# Exploring an antibody interface with nuclear transport factor 2B

The target is nuclear transport factor 2B from a seed plant. Its site combines loops and strands, and the binder is an antibody Fv.

Target sequence: MDADALAKAFVEHYYTTFDNNRAGLVNLYQDSSLLTFEGQKIQGAQNIVAKLTSLPFNQCLHSITTVDCQPSSAPNGMLVFVSGNLQLAGEQHALKFSQMFHLLPTPQGSYYVSNDIFRLNYA

Starting Fv: VH: QVQLVQSGAEVKKPGASVKVSCKASGYTFTDHGINWVRQAPGQGLEWMGWINTRNGNTDYAQKVQGRVTMTADTSTSTAYMDLRSLRSDDTAVYYCARNYRNDDEDYIDVWGQGTTVTVSS VL: DIVMTQTPLSLSVTPGQPASISCKSSQSLLYRDRKNYLYWYLQKPGQPPQLLIYEASNRFSGVPDRFSGSGSGTDFTLKISRVEAEDVGIYYCMQMRSRPDTFGQGTKVEIK

Modelled complex:
Amino acid sequence: MDADALAKAFVEHYYTTFDNNRAGLVNLYQDSSLLTFEGQKIQGAQNIVAKLTSLPFNQCLHSITTVDCQPSSAPNGMLVFVSGNLQLAGEQHALKFSQMFHLLPTPQGSYYVSNDIFRLNYA
Amino acid sequence: QVQLVQSGAEVKKPGASVKVSCKASGYTFTDHGINWVRQAPGQGLEWMGWINTRNGNTDYAQKVQGRVTMTADTSTSTAYMDLRSLRSDDTAVYYCARNYRNDDEDYIDVWGQGTTVTVSS
Amino acid sequence: DIVMTQTPLSLSVTPGQPASISCKSSQSLLYRDRKNYLYWYLQKPGQPPQLLIYEASNRFSGVPDRFSGSGSGTDFTLKISRVEAEDVGIYYCMQMRSRPDTFGQGTKVEIK
Repeated sequence: MDADALAKAFVEHYYTTFDNNRAGLVNLYQDSSLLTFEGQKIQGAQNIVAKLTSLPFNQCLHSITTVDCQPSSAPNGMLVFVSGNLQLAGEQHALKFSQMFHLLPTPQGSYYVSNDIFRLNYA
Repeated sequence: QVQLVQSGAEVKKPGASVKVSCKASGYTFTDHGINWVRQAPGQGLEWMGWINTRNGNTDYAQKVQGRVTMTADTSTSTAYMDLRSLRSDDTAVYYCARNYRNDDEDYIDVWGQGTTVTVSS
Repeated sequence: DIVMTQTPLSLSVTPGQPASISCKSSQSLLYRDRKNYLYWYLQKPGQPPQLLIYEASNRFSGVPDRFSGSGSGTDFTLKISRVEAEDVGIYYCMQMRSRPDTFGQGTKVEIK
């Protein structure tokens, strides 16, 4: 499977899980994983998912506009950059966002998120 | 070039219905929503509702909930507002107005010329 | 519903002099995207409203630079640096932060 197809499949799974079963994202992170969320740094799968489930994003829908992918310098590593819109339930206006994932392979032949950067786009 | 052209003035009796049309031109109709706003004689502006022209979803002001139906016909680029069980306090000029929205901007920019609806016994 | 309160309700201005209109909202119009969903309209006699300012401070296309909007949260101001005869009419603020969209009661601007 080429890198672009893999990145697209990961992004679809990630945001579907985020929007429908956010606690399930814990399976995509590890103890070494680092999230920067609007400038706040959070390390470790449990801490990352605790942050994400505590957000005032009770019900939300991610709509993806672009997905870009590059191989990273790590063996079989992959950089994924996402842009799109985030619609919160009950809100009239969507929020624009960007997110970067650095995916690394697992021994089982899957991928996990090693690095994760999330930003709301203001301008 | 962008225009919203509304149907002509109506005179109605209490209890009747009115259906105002709003024909859009100069842009892709399904890219932007349509608001309906009314103005009673000598009064300010009152939002009545909004329709998503792509999927037909609507949101209505509570005051007219249950008496209004807003629709959009994408084949003719025309929005409609049907107001039923008319009362004398429904006498107003009714405007349709385009809700322009893109990634960066959200505003109501183009207004129809207005349709005067007079409800009198 | 978000209540929009304009002051003054009427304003008589000598041509070439500045005018200022205040709009206060009962709830913050600032959203997480750092935008204030506040709009200014001018309704000239016998015409539909025309957009002047969108999202608190952005001039709409074709609006003269003598019009400016400012403010954030619950307090907003429209300024006209030099009032001209063509600026006569009723000015409304409007919010689109949360439906239903609501308007201020209007400020009538006249030339004296």

The site centres on target loop residues Glu91, Gln92 and His93, alongside strand residues Leu88, Leu95 and Lys96. Binder residues are marked HC (heavy chain) or LC (light chain), and unmarked residues belong to the target. Numbering is sequential along each chain.

All structures and binding changes come from a computer model's predictions, not from measurements. Each candidate modifies the template, the best design so far.

## 1. HC E105Y

Q: HC Glu105, in CDR-H3, has no steady target contact. If we swap in E105Y, does the binder hold on any differently?

A: Not really; predicted binding is about the same. Tyrosine finds no lasting partner either, and the template stays.

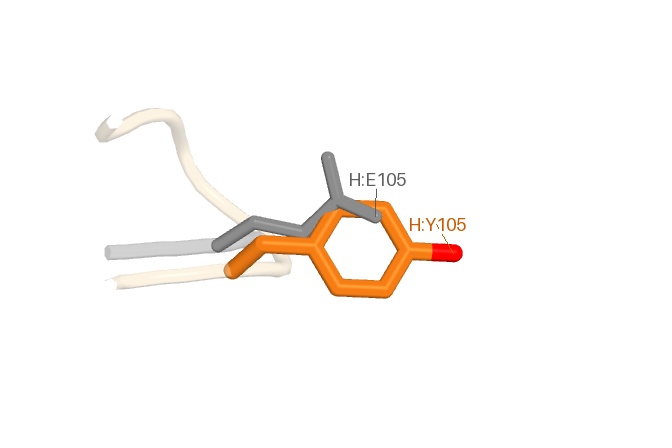
HC E105Y, with the old side chain gray and the new one orange; target residues, blue in close-ups, are too distant to appear. In every panel, a dashed line is a polar contact in that particular model; the description keeps to bonds found in a majority of the models.

## 2. LC Y37P

Q: LC Tyr37, in CDR-L1, rests against His93. What does Y37P do to affinity?

A: It sharply lowers predicted affinity. The binder can no longer be placed confidently, possibly because His93 loses its aromatic partner.

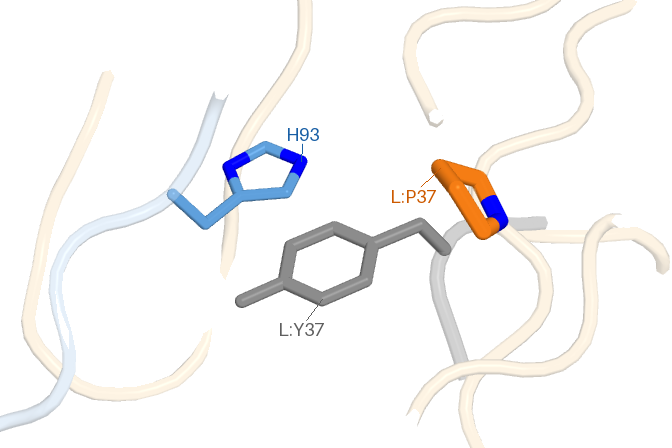
LC Y37P beside target His93.

## 3. LC R32L+M96D

Q: LC Arg32 (CDR-L1) lies against Pro56 and Leu95, while LC Met96 (CDR-L3) makes backbone hydrogen bonds with Gln92 and His93. Is R32L+M96D expected to enhance or reduce affinity?

A: It is expected to enhance it, and becomes the template. LC Leu32 touches Leu95, LC Asp96 keeps the backbone bonds, and LC Arg99 gains a hydrogen bond to Gln92. Leucine plausibly suits the greasy patch better than arginine, but neither substitution can be credited alone.

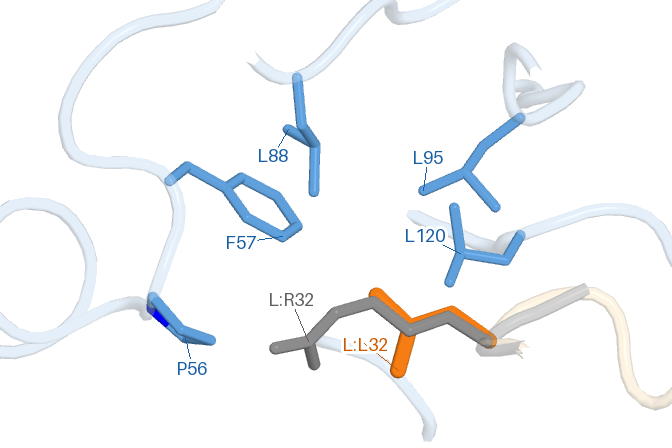
LC R32L with target Pro56, Phe57, Leu88, Leu95 and Leu120.

## 4. LC Y37Q+R97N

Q: LC Tyr37 contacts His93, and LC Arg97 (CDR-L3) forms a salt bridge with Glu91. Does Y37Q+R97N change the binder's hold?

A: Yes, the predicted hold is far weaker, with no reliable binding arrangement. Losing the ring, the positive charge or both could be responsible.

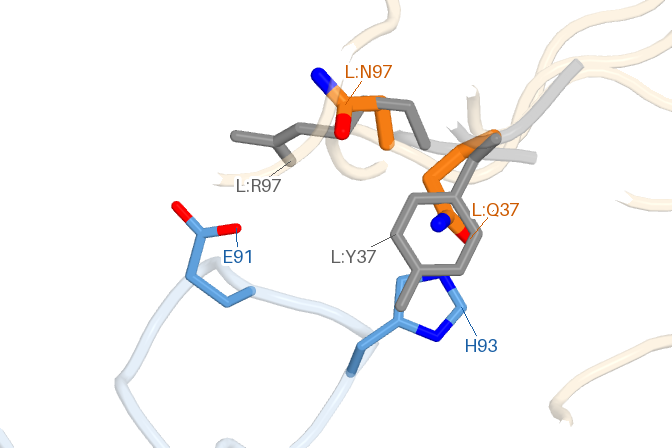
LC Y37Q+R97N with target Glu91 and His93.

## 5. LC R34I+D96Q

Q: LC Arg34 (CDR-L1) leans on Tyr122, and LC Asp96 has backbone bonds with Gln92 and His93. What does R34I+D96Q do to affinity?

A: Predicted affinity falls steeply. The modelled complex is too uncertain to reveal new contacts, and either substitution could be the cause.

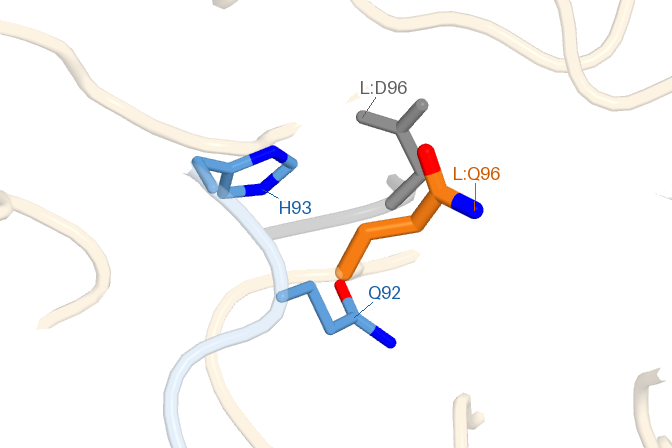
LC D96Q with target Gln92 and His93.

## 6. HC E105Y

Q: HC Glu105 also lacks a steady partner in the current template. Is E105Y expected to enhance or reduce affinity here?

A: It is expected to do neither. Tyrosine again makes no stable contact and is not kept.

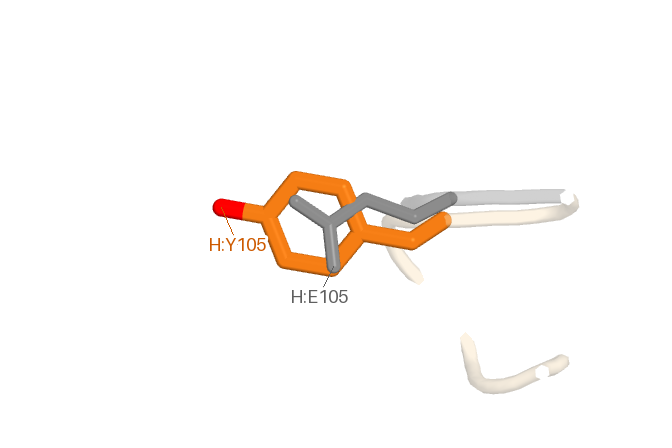
HC E105Y, with no target residue near enough to draw.

## 7. HC T53P

Q: HC Thr53, in CDR-H2, makes no consistent target contact. Does the binder hold on differently with T53P?

A: Not appreciably, in the prediction, so the template stays. Proline does not engage the target either, which may explain why its rigidity is tolerated.

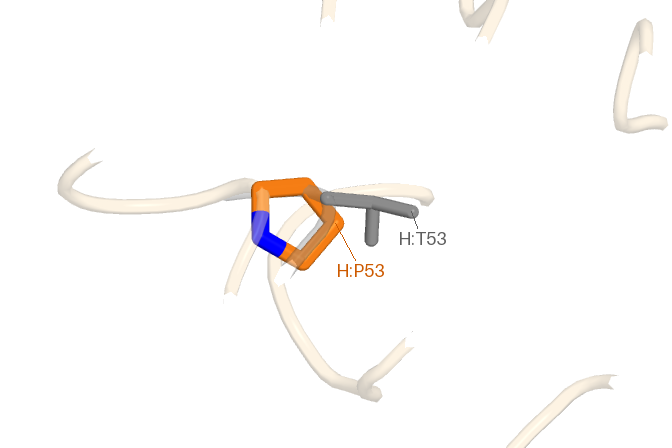
HC T53P, with no target residue in drawing range.

## 8. LC Y37S

Q: LC Tyr37 sits against His93. What does Y37S do to affinity?

A: It greatly lowers predicted affinity and leaves the binder's placement uncertain. Serine lacks proline's backbone constraints yet fares similarly, suggesting that the tyrosine side chain itself matters.

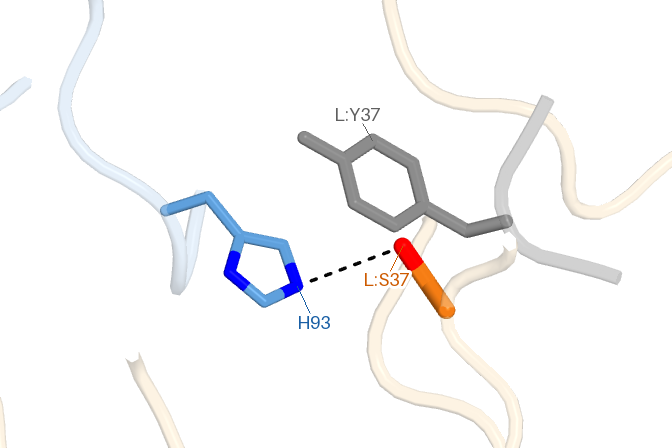
LC Y37S beside target His93.

## 9. LC Y31F

Q: LC Tyr31, in CDR-L1, touches Glu91, His93 and Leu95. Is Y31F expected to enhance or reduce affinity?

A: It is expected to enhance it, and joins the template. LC Phe31 keeps Glu91 and Leu95 but trades His93 for Leu88. Removing the hydroxyl probably lets the ring settle among the leucines.

Elsewhere, HC Asp106 now packs against His93. Gln92 gains a backbone-to-backbone hydrogen bond with LC Arg97 and a hydrogen bond with LC Asp101.

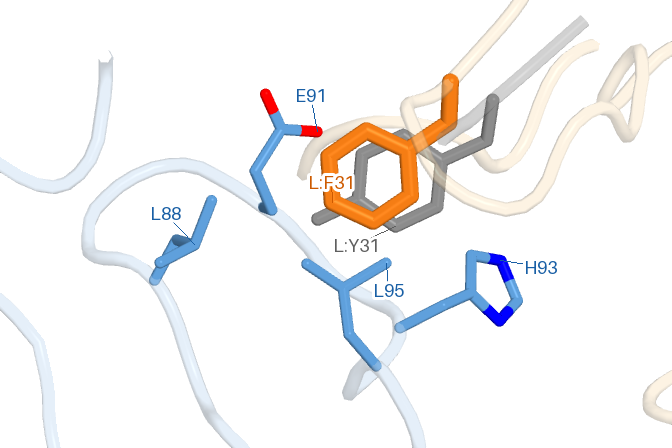
LC Y31F with target Leu88, Glu91, His93 and Leu95.

## 10. LC S98R

Q: LC Ser98, in CDR-L3, only grazes Gly90 and Gln92. If we swap in S98R, does the hold change?

A: Yes, the binder is predicted to hold on better, and this becomes the template. LC Arg98 forms a salt bridge with Glu91, as LC Arg97 does. Its long, positive side chain apparently reaches a charge that serine cannot.

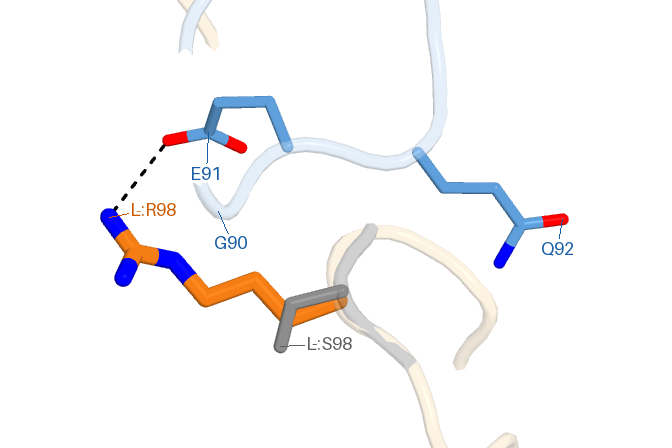
LC S98R with target Gly90, Glu91 and Gln92.

## 11. HC E105Y

Q: HC Glu105 still has no lasting target contact. What does E105Y do to this template's affinity?

A: Nothing meaningful; computed affinity holds steady. Tyrosine remains unengaged, and the template keeps glutamate.

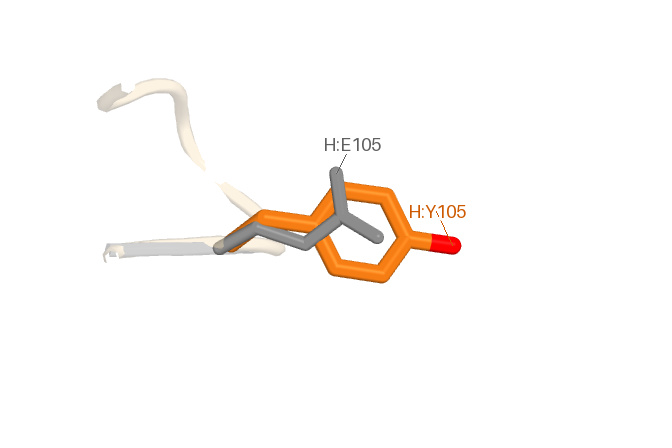
HC E105Y, with no target residue close enough to show.

## 12. HC D106L + LC D101Y

Q: HC Asp106 (CDR-H3) packs against and hydrogen-bonds to His93, while LC Asp101 (CDR-L3) hydrogen-bonds to Gln92. Is HC D106L + LC D101Y expected to enhance or reduce affinity?

A: It is expected to reduce it. HC Leu106 touches Gln92 and His93 without the hydrogen bond. LC Tyr101 both bonds to and rests on Gln92, but LC Asp96 loses its backbone bond there. Added packing seems not to repay the lost polar contacts, though the substitutions' effects cannot be separated.

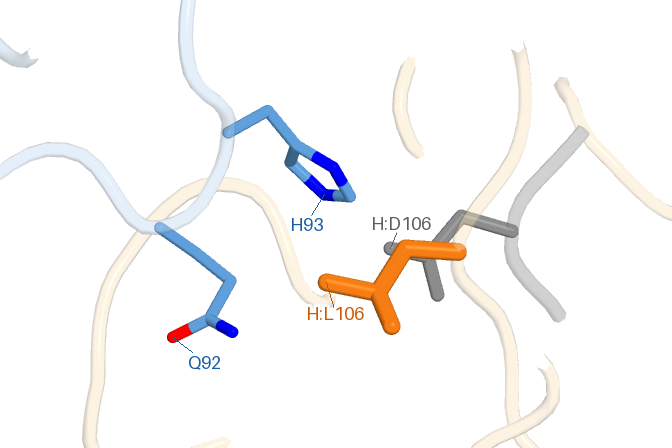
HC D106L with target Gln92 and His93.

## 13. LC D33K

Q: LC Asp33, in CDR-L1, lies against Leu95. Does the binder hold on differently with D33K?

A: Yes, its predicted hold is much weaker. LC Lys33 makes no steady target contact. That loss hardly explains so large a drop; the charge reversal may also disturb the loop.

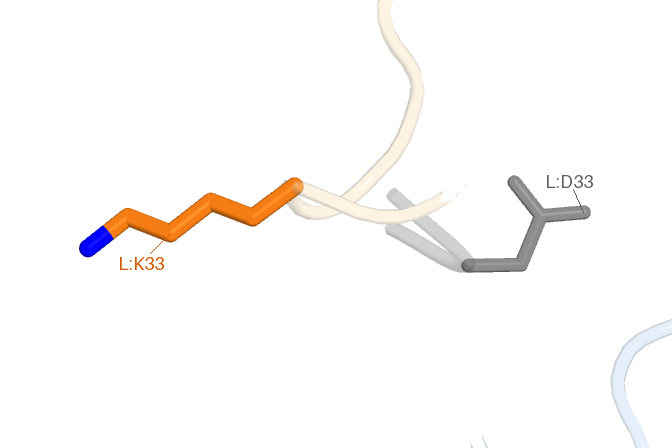
LC D33K, with the old binder overlaid on the new pose and no target residue near enough to draw.

## 14. HC D103Q

Q: HC Asp103, in CDR-H3, makes a backbone hydrogen bond with Lys96. What does D103Q do to affinity?

A: Predicted affinity barely moves, and the template stays. Glutamine keeps the bond, probably because a backbone contact depends little on the side chain.

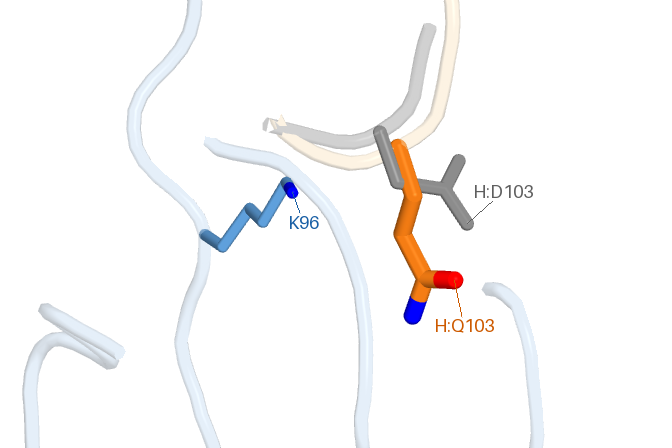
HC D103Q beside target Lys96.

## 15. LC R98E

Q: LC Arg98 forms a salt bridge with Glu91. Is R98E expected to enhance or reduce affinity?

A: It is expected to reduce it greatly. LC Glu98 merely brushes Gln92 and is probably repelled by Glu91. LC Phe31 also shifts from Leu88 back to His93, HC Asp106 stops packing against His93, and LC Arg97 loses its backbone bond with Gln92.

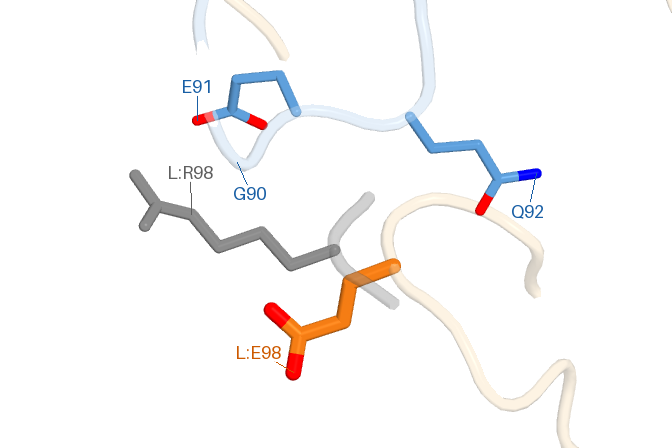
LC R98E with target Gly90, Glu91 and Gln92.

## The resulting design

The best design is candidate 10, carrying LC Y31F+R32L+M96D+S98R. It is predicted to bind far better than the starting Fv, with a confidently modelled interface.

Final Fv: VH: QVQLVQSGAEVKKPGASVKVSCKASGYTFTDHGINWVRQAPGQGLEWMGWINTRNGNTDYAQKVQGRVTMTADTSTSTAYMDLRSLRSDDTAVYYCARNYRNDDEDYIDVWGQGTTVTVSS VL: DIVMTQTPLSLSVTPGQPASISCKSSQSLLFLDRKNYLYWYLQKPGQPPQLLIYEASNRFSGVPDRFSGSGSGTDFTLKISRVEAEDVGIYYCMQDRRRPDTFGQGTKVEIK

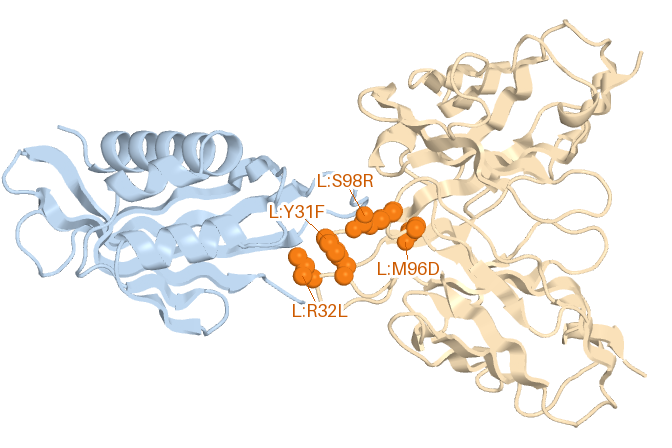
The final complex, with the target pale blue, the binder pale orange and the substituted side chains as orange spheres.

## What this target wants

The predictions favor an interface led by the light chain. Hydrophobic LC Phe31 and LC Leu32 cover the patch around Leu95, and aromatic LC Tyr37 supports His93. Positive LC Arg97 and LC Arg98 meet Glu91. Polar LC Asp96, LC Arg99, LC Asp101 and HC Asp106 hydrogen-bond to Gln92 or His93, while acidic HC Asp104 pairs with Lys96. The evidence for LC Leu32 and LC Asp96 as improvements applies only to the pair.

The predictions disfavor removing the ring at LC 37, placing lysine at LC 33 or glutamate at LC 98, and jointly making HC 106 and LC 101 bulkier and greasier. LC R34I+D96Q is also costly. The substitutions tried at HC 53, HC 103 and HC 105 offer no predicted gain.